# Editing a helical minibinder against a response regulator receiver domain

The target, a response regulator receiver domain-containing protein from Actinoplanes: MTVNNGTAVDILLVQDDPAEALLLADELVTHKVVNKVQAAYDAPTALAYLNGTSPFGRPGTPDLVLLDVKLPGRDGRVILDRLRTLPAAQEVPVILLTDSPEAERILRQEQLPVQGYVAKPVDFACLMTIVRSIDSLGLQVLKSLDH

The starting design, a 94-residue minibinder: MEEFRRFRRRRGGELTRREMLRYLRFLLKNEDFRRELREAFRRRNEERLRRLIRRYAGDGDFSEETIEKAMQLAMNFRSLFASPSLDRYLRRRQ

The site centred on a target helix carrying Pro18, Ala19, Leu22, Ala25, Asp26 and Val29. Beside it ran a strand from Val37 to Ala40, leading on to Tyr41, Asp42 and Thr45. The binder met this surface with its second, fifth and sixth helices. Each trial made one edit to the baseline, the best design up to that point.

All structures and outcomes here were computed, not measured, so every statement about binding is a prediction.

## Polar contacts at the target's Thr45 and Glu20

The first trial was S85A, in the binder's sixth helix, where Ser85 rested against the target's Thr45. Against the baseline, the variant lost heavily on predicted affinity, and it had no reliable pose from which to read contacts. Alanine is serine without the hydroxyl, so that small polar group probably mattered, either to the target or to the start of its own helix.

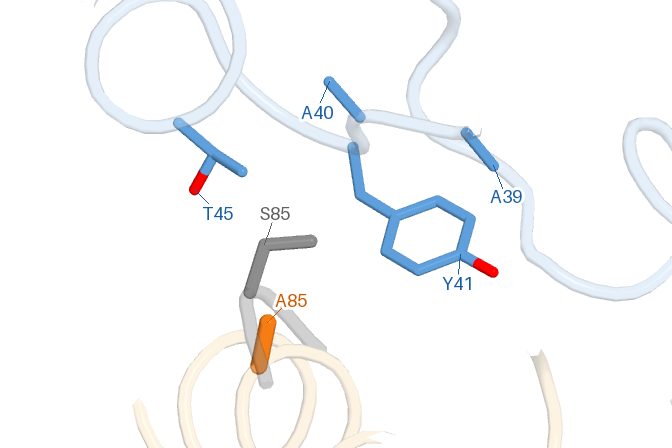
S85A near the target's Tyr41 and Thr45, with the old side chain in gray, the new one in orange and target residues in blue. In every panel, a dashed line is a polar contact in that particular model; the description keeps to bonds found in a majority of the models.

R17L replaced an arginine in the binder's second helix that formed a salt bridge with the target's Glu20. The modelled interaction lost much of its strength, and the binder could not be placed with confidence. Leucine is shorter and uncharged, so it presumably left an acidic part of the target without a partner.

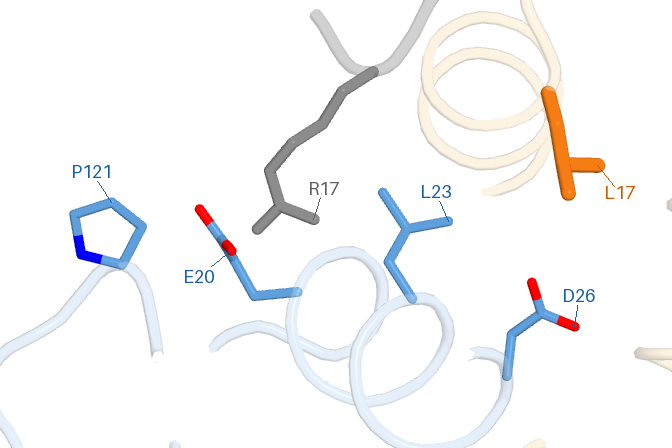
R17L with the target's Glu20, Leu23 and Asp26.

Two turns along that helix, R25S changed an arginine that paired with the target's Asp17 and Glu20 and lay against Ala19. The prediction read as a loss in affinity. No dependable binding arrangement emerged, but serine was probably too short to reach the surface that arginine had covered.

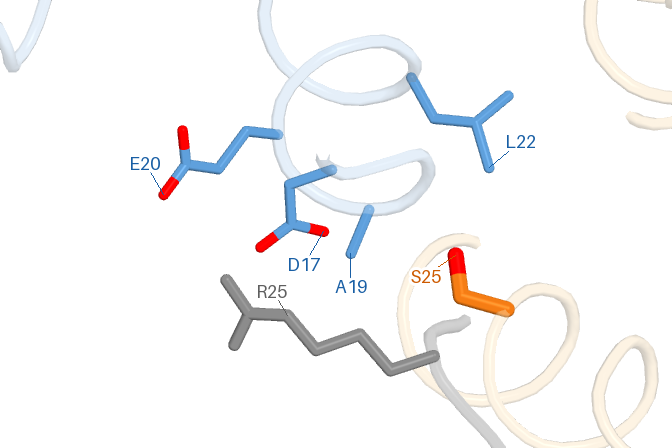
R25S with the target's Asp17, Ala19, Glu20 and Leu22.

## Around the target's Pro18 and Pro72

L86A shortened a leucine in the binder's sixth helix that sat against the target's Pro18 and Tyr41. The variant was dropped, as it was predicted to bind worse. Its position on the target was uncertain. Proline and tyrosine rings both offer nonpolar surface, and a lone methyl group would likely leave a gap beside them.

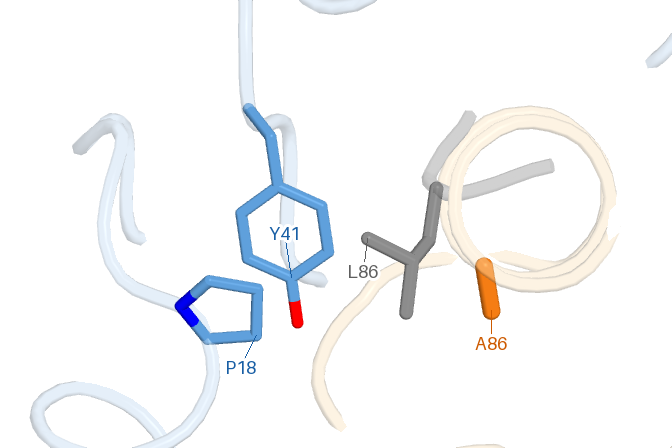
L86A beside the target's Pro18 and Tyr41.

R25T returned to the binder's Arg25, with its salt bridges to the target's Asp17 and Glu20 and its contact with Ala19. Computed affinity turned out probably lower, though with some doubt, and the pose was unresolved. Threonine reaches little farther than serine, and its branch next to the backbone is also a poor fit for a helix.

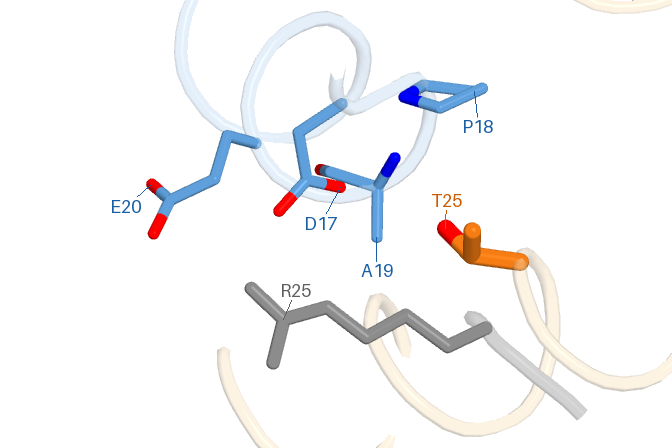
R25T with the target's Asp17, Pro18, Ala19 and Glu20.

R25F put an aromatic ring in place of the same arginine and its two salt bridges. Following this edit, the binder was expected to bind about as strongly as before, so the baseline stood.

Phe25 lay against the target's Pro18, Ala19 and Leu22, and the binder shifted. Its Leu21 left Ala19 and Glu20 for Asp26, and its Leu28 came away from Pro18. Its Ser79 and Leu80 picked up the target's Gln38 and Ala25, respectively. New packing apparently made up for the lost salt bridges, suggesting that position 25 needed reach more than charge.

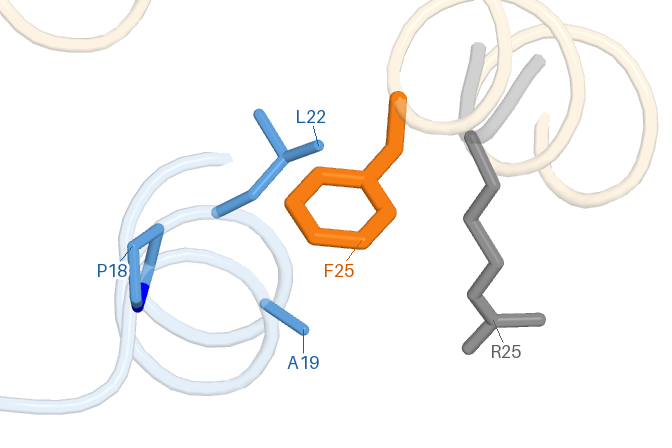
R25F with the target's Pro18, Ala19 and Leu22.

Y89F removed the hydroxyl from the binder's Tyr89, a sixth-helix residue that touched the target's Pro72. The variant lost to the baseline on predicted affinity and gave no trustworthy pose. Tyr89 had shown no hydrogen bond to the target, so the contacts did not explain the result.

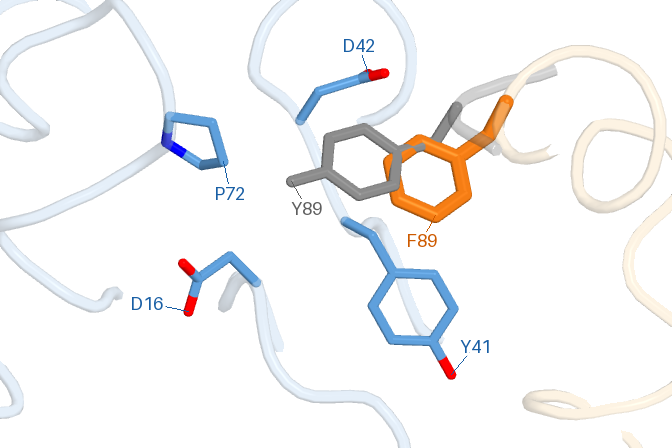
Y89F among the target's Asp16, Tyr41, Asp42 and Pro72.

L86F enlarged the binder's Leu86, the residue against the target's Pro18 and Tyr41. The computed interaction lost strength relative to the baseline, and its geometry remained uncertain. With alanine and phenylalanine both faring worse, the space probably suited a medium-sized side chain, and a rigid ring may have crowded it.

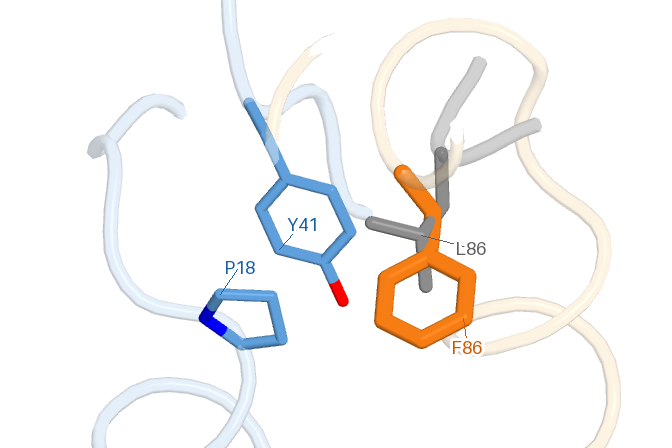
L86F beside the target's Pro18 and Tyr41.

## The face bearing the target's Leu22 and Leu23

M20Y altered a methionine in the binder's second helix that only grazed the target's Leu23. The prediction pointed to a loss in affinity, with no well-defined complex. So faint a contact explained little, although tyrosine may have fitted less easily than flexible methionine among the binder's own helices.

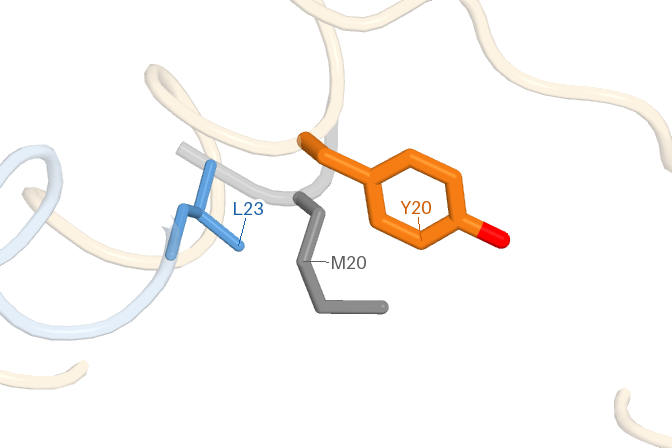
M20Y near the target's Leu23.

F81L changed a phenylalanine in the binder's fifth helix that pressed on the target's Leu22. This variant was discarded, with far worse predicted binding and no convincing placement. Leucine is also hydrophobic, so the size and flat shape of the ring were probably what counted, whether in covering Leu22 or in supporting nearby binder residues.

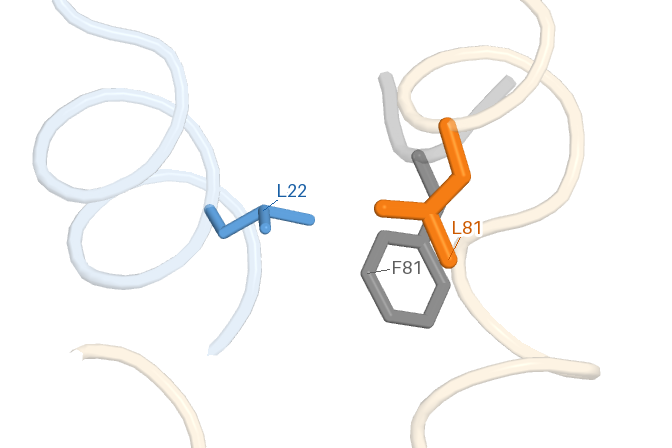
F81L beside the target's Leu22.

Next door, L80I swapped the binder's Leu80 for its isomer. The leucine contacted the target's Leu22 and Ala39, and its backbone formed a hydrogen bond to Tyr41. Predicted affinity came out lower, and the model did not settle on a pose. Isoleucine branches closer to the backbone, which may have spoiled the fit between the target's helix and strand.

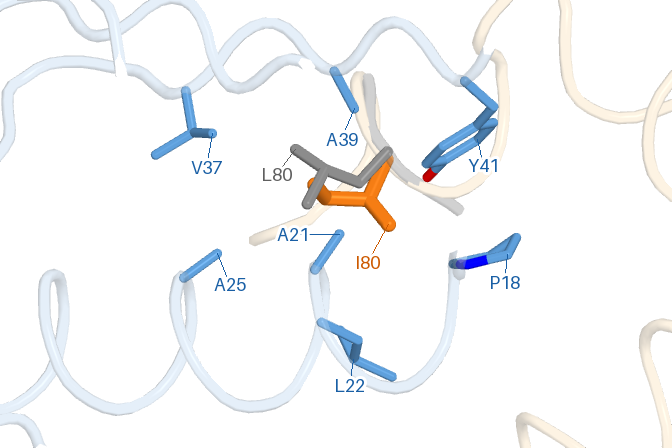
L80I among the target's Ala21, Leu22, Ala25, Val37, Ala39 and Tyr41.

A70M lengthened an alanine in the binder's fifth helix that had no consistent contact with the target. After this edit, the binder was predicted to bind more strongly, and the variant became the baseline.

Met70 made no lasting target contact either, but the pose moved. The binder's Leu21 traded Ala19 and Glu20 for Asp26, its Ser79 met Gln38, and its Leu80 reached Ala25. Its Arg25 lost the salt bridge to Asp17. The effect was presumably indirect, perhaps through altered packing inside the binder. R25F had produced a similar shift without a predicted gain, so the shift alone was not a full explanation.

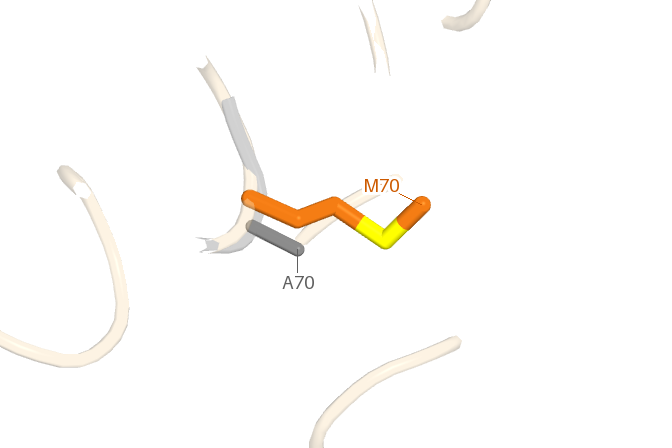
A70M, with no target residue close enough to be drawn.

## The rim at the target's Tyr41, Thr45 and Val29

S83D, made on the baseline carrying Met70, placed a negative charge in the loop between the binder's fifth and sixth helices. Ser83 had lain against the target's Tyr41. The variant lost to the baseline by a wide margin in predicted affinity and could not be positioned reliably. Aspartate is larger than serine and costly to strip of water, so it probably suited this close approach poorly.

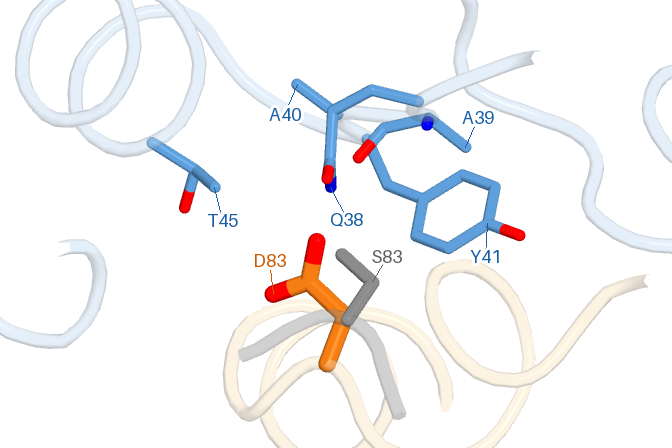
S83D with the target's Gln38, Ala39, Ala40, Tyr41 and Thr45.

R88L replaced a sixth-helix arginine that, in this baseline, formed a salt bridge with the target's Asp42 and a hydrogen bond to Thr45. The modelled interaction weakened greatly, leaving no credible pose. Leucine can make neither bond, which was the likely cause. As with R17L, a hydrophobic side chain was a poor substitute opposite an acidic residue.

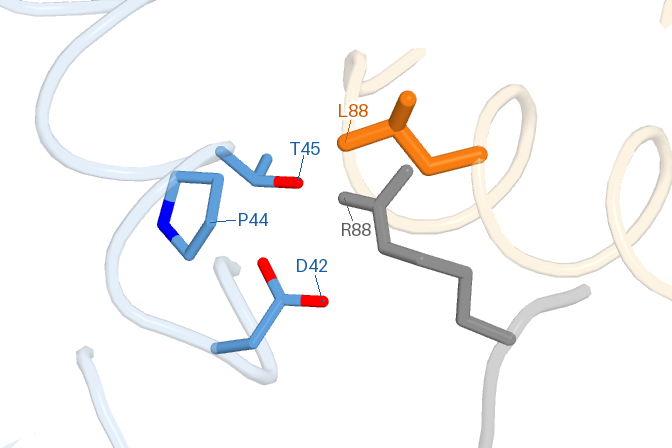
R88L with the target's Asp42, Pro44 and Thr45.

N76L changed an asparagine in the binder's fifth helix that made no persistent contact with the target. The prediction read as a large gain in affinity, and the edit joined A70M in the baseline.

Leu76 settled against the target's Val29, which the binder's Phe77 had contacted in the starting design. The edit probably extended the hydrophobic patch without giving up any existing bond to the target. Leucine also favors a helix more than asparagine does, which may have helped.

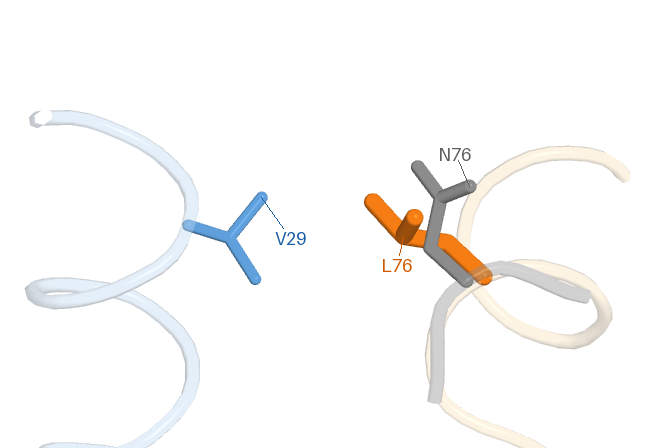
N76L beside the target's Val29.

## Either side of the target's Leu22

R25Q revisited the binder's Arg25 with Met70 and Leu76 in place. By then the arginine had no salt bridges and simply lay against the target's Ala19 and Leu22. The variant was a keeper, predicted to bind better, and it became the baseline.

Gln25 retained both contacts and added a hydrogen bond to the backbone of the target's Pro18. It seemed to offer the reach that serine and threonine lacked, with a polar tip that found a partner. Those residues and phenylalanine had been tried on the starting design, however, so glutamine might not have helped there.

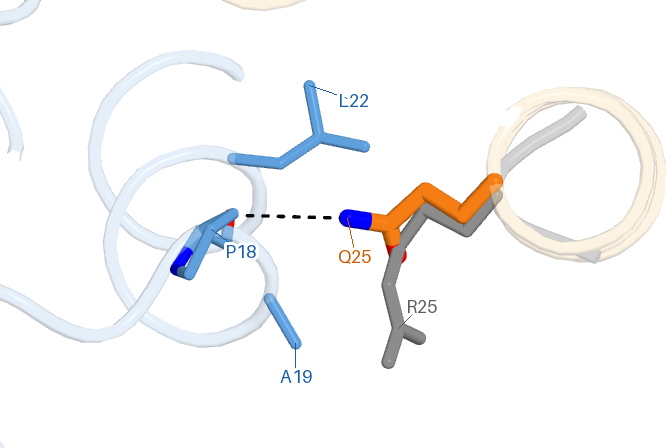
R25Q with the target's Pro18, Ala19 and Leu22.

L80Q brought the same amide to the binder's Leu80. That leucine now nestled among the target's Ala21, Leu22, Ala25, Val37 and Ala39, with its backbone still bonded to Tyr41. Computed affinity turned out far lower.

Gln80 kept Leu22, Ala39 and the bond to Tyr41, and it formed a hydrogen bond to the backbone of Val37. However, it no longer packed against Ala21, Ala25 or Val37. The binder's Pro84 also lost the target's Thr45 and Phe56, and its Ser85 lost Asp42. The new bond apparently could not repay the cost of putting a polar group in a nonpolar pocket. Together with L80I, this suggested that both leucine's shape and its hydrophobicity mattered.

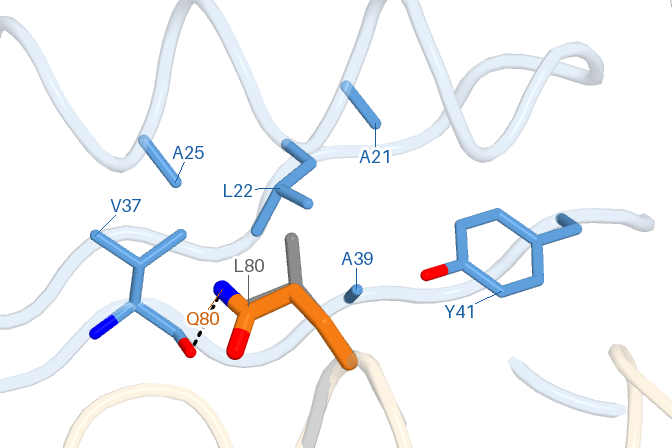
L80Q among the target's Ala21, Leu22, Ala25, Val37, Ala39 and Tyr41.

## What the target wants from a binder

The best design combined A70M, N76L and R25Q. It was predicted to bind far better than the start, with a confidently modelled interface.

Its sequence: MEEFRRFRRRRGGELTRREMLRYLQFLLKNEDFRRELREAFRRRNEERLRRLIRRYAGDGDFSEETIEKMMQLAMLFRSLFASPSLDRYLRRRQ

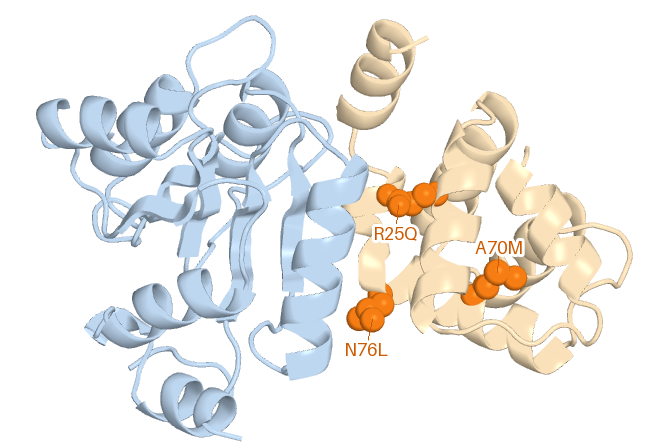
The final complex, with the target in pale blue, the binder in pale orange and the side chains that differ from the start as orange spheres.

The predictions favored a well-fitted hydrophobic centre. The binder's Leu80 filled the pocket between the target's helix and strand, while its Leu21, Phe77 and Phe81 gathered around the target's Leu22. Leucines at binder positions 76 and 86 extended this surface to Val29 on one side and to Pro18 and Tyr41 on the other. Methionine was preferred to alanine at position 70, despite lying off the interface.

Around that centre, the predictions favored polar side chains matched to their surroundings. The binder's Arg88 paired with the target's Asp42, and its Arg17 finished paired with Asp26 instead of Glu20. Its small Ser83 and Ser85 formed hydrogen bonds to the backbone of the target's Ala39 and Tyr41, respectively, and its Gln25 did the same with Pro18. Tyr89, which ended up against the target's Asp16 and Pro18, and Met20 were each preferred to the one alternative tried.

The predictions argued against replacing Arg17 or Arg88 with leucine, using short side chains at position 25, adding negative charge at 83, or removing the hydroxyl at 85 or 89. They also disfavored a polar or differently branched residue at 80, a smaller one at 81, and either shrinking or enlarging Leu86.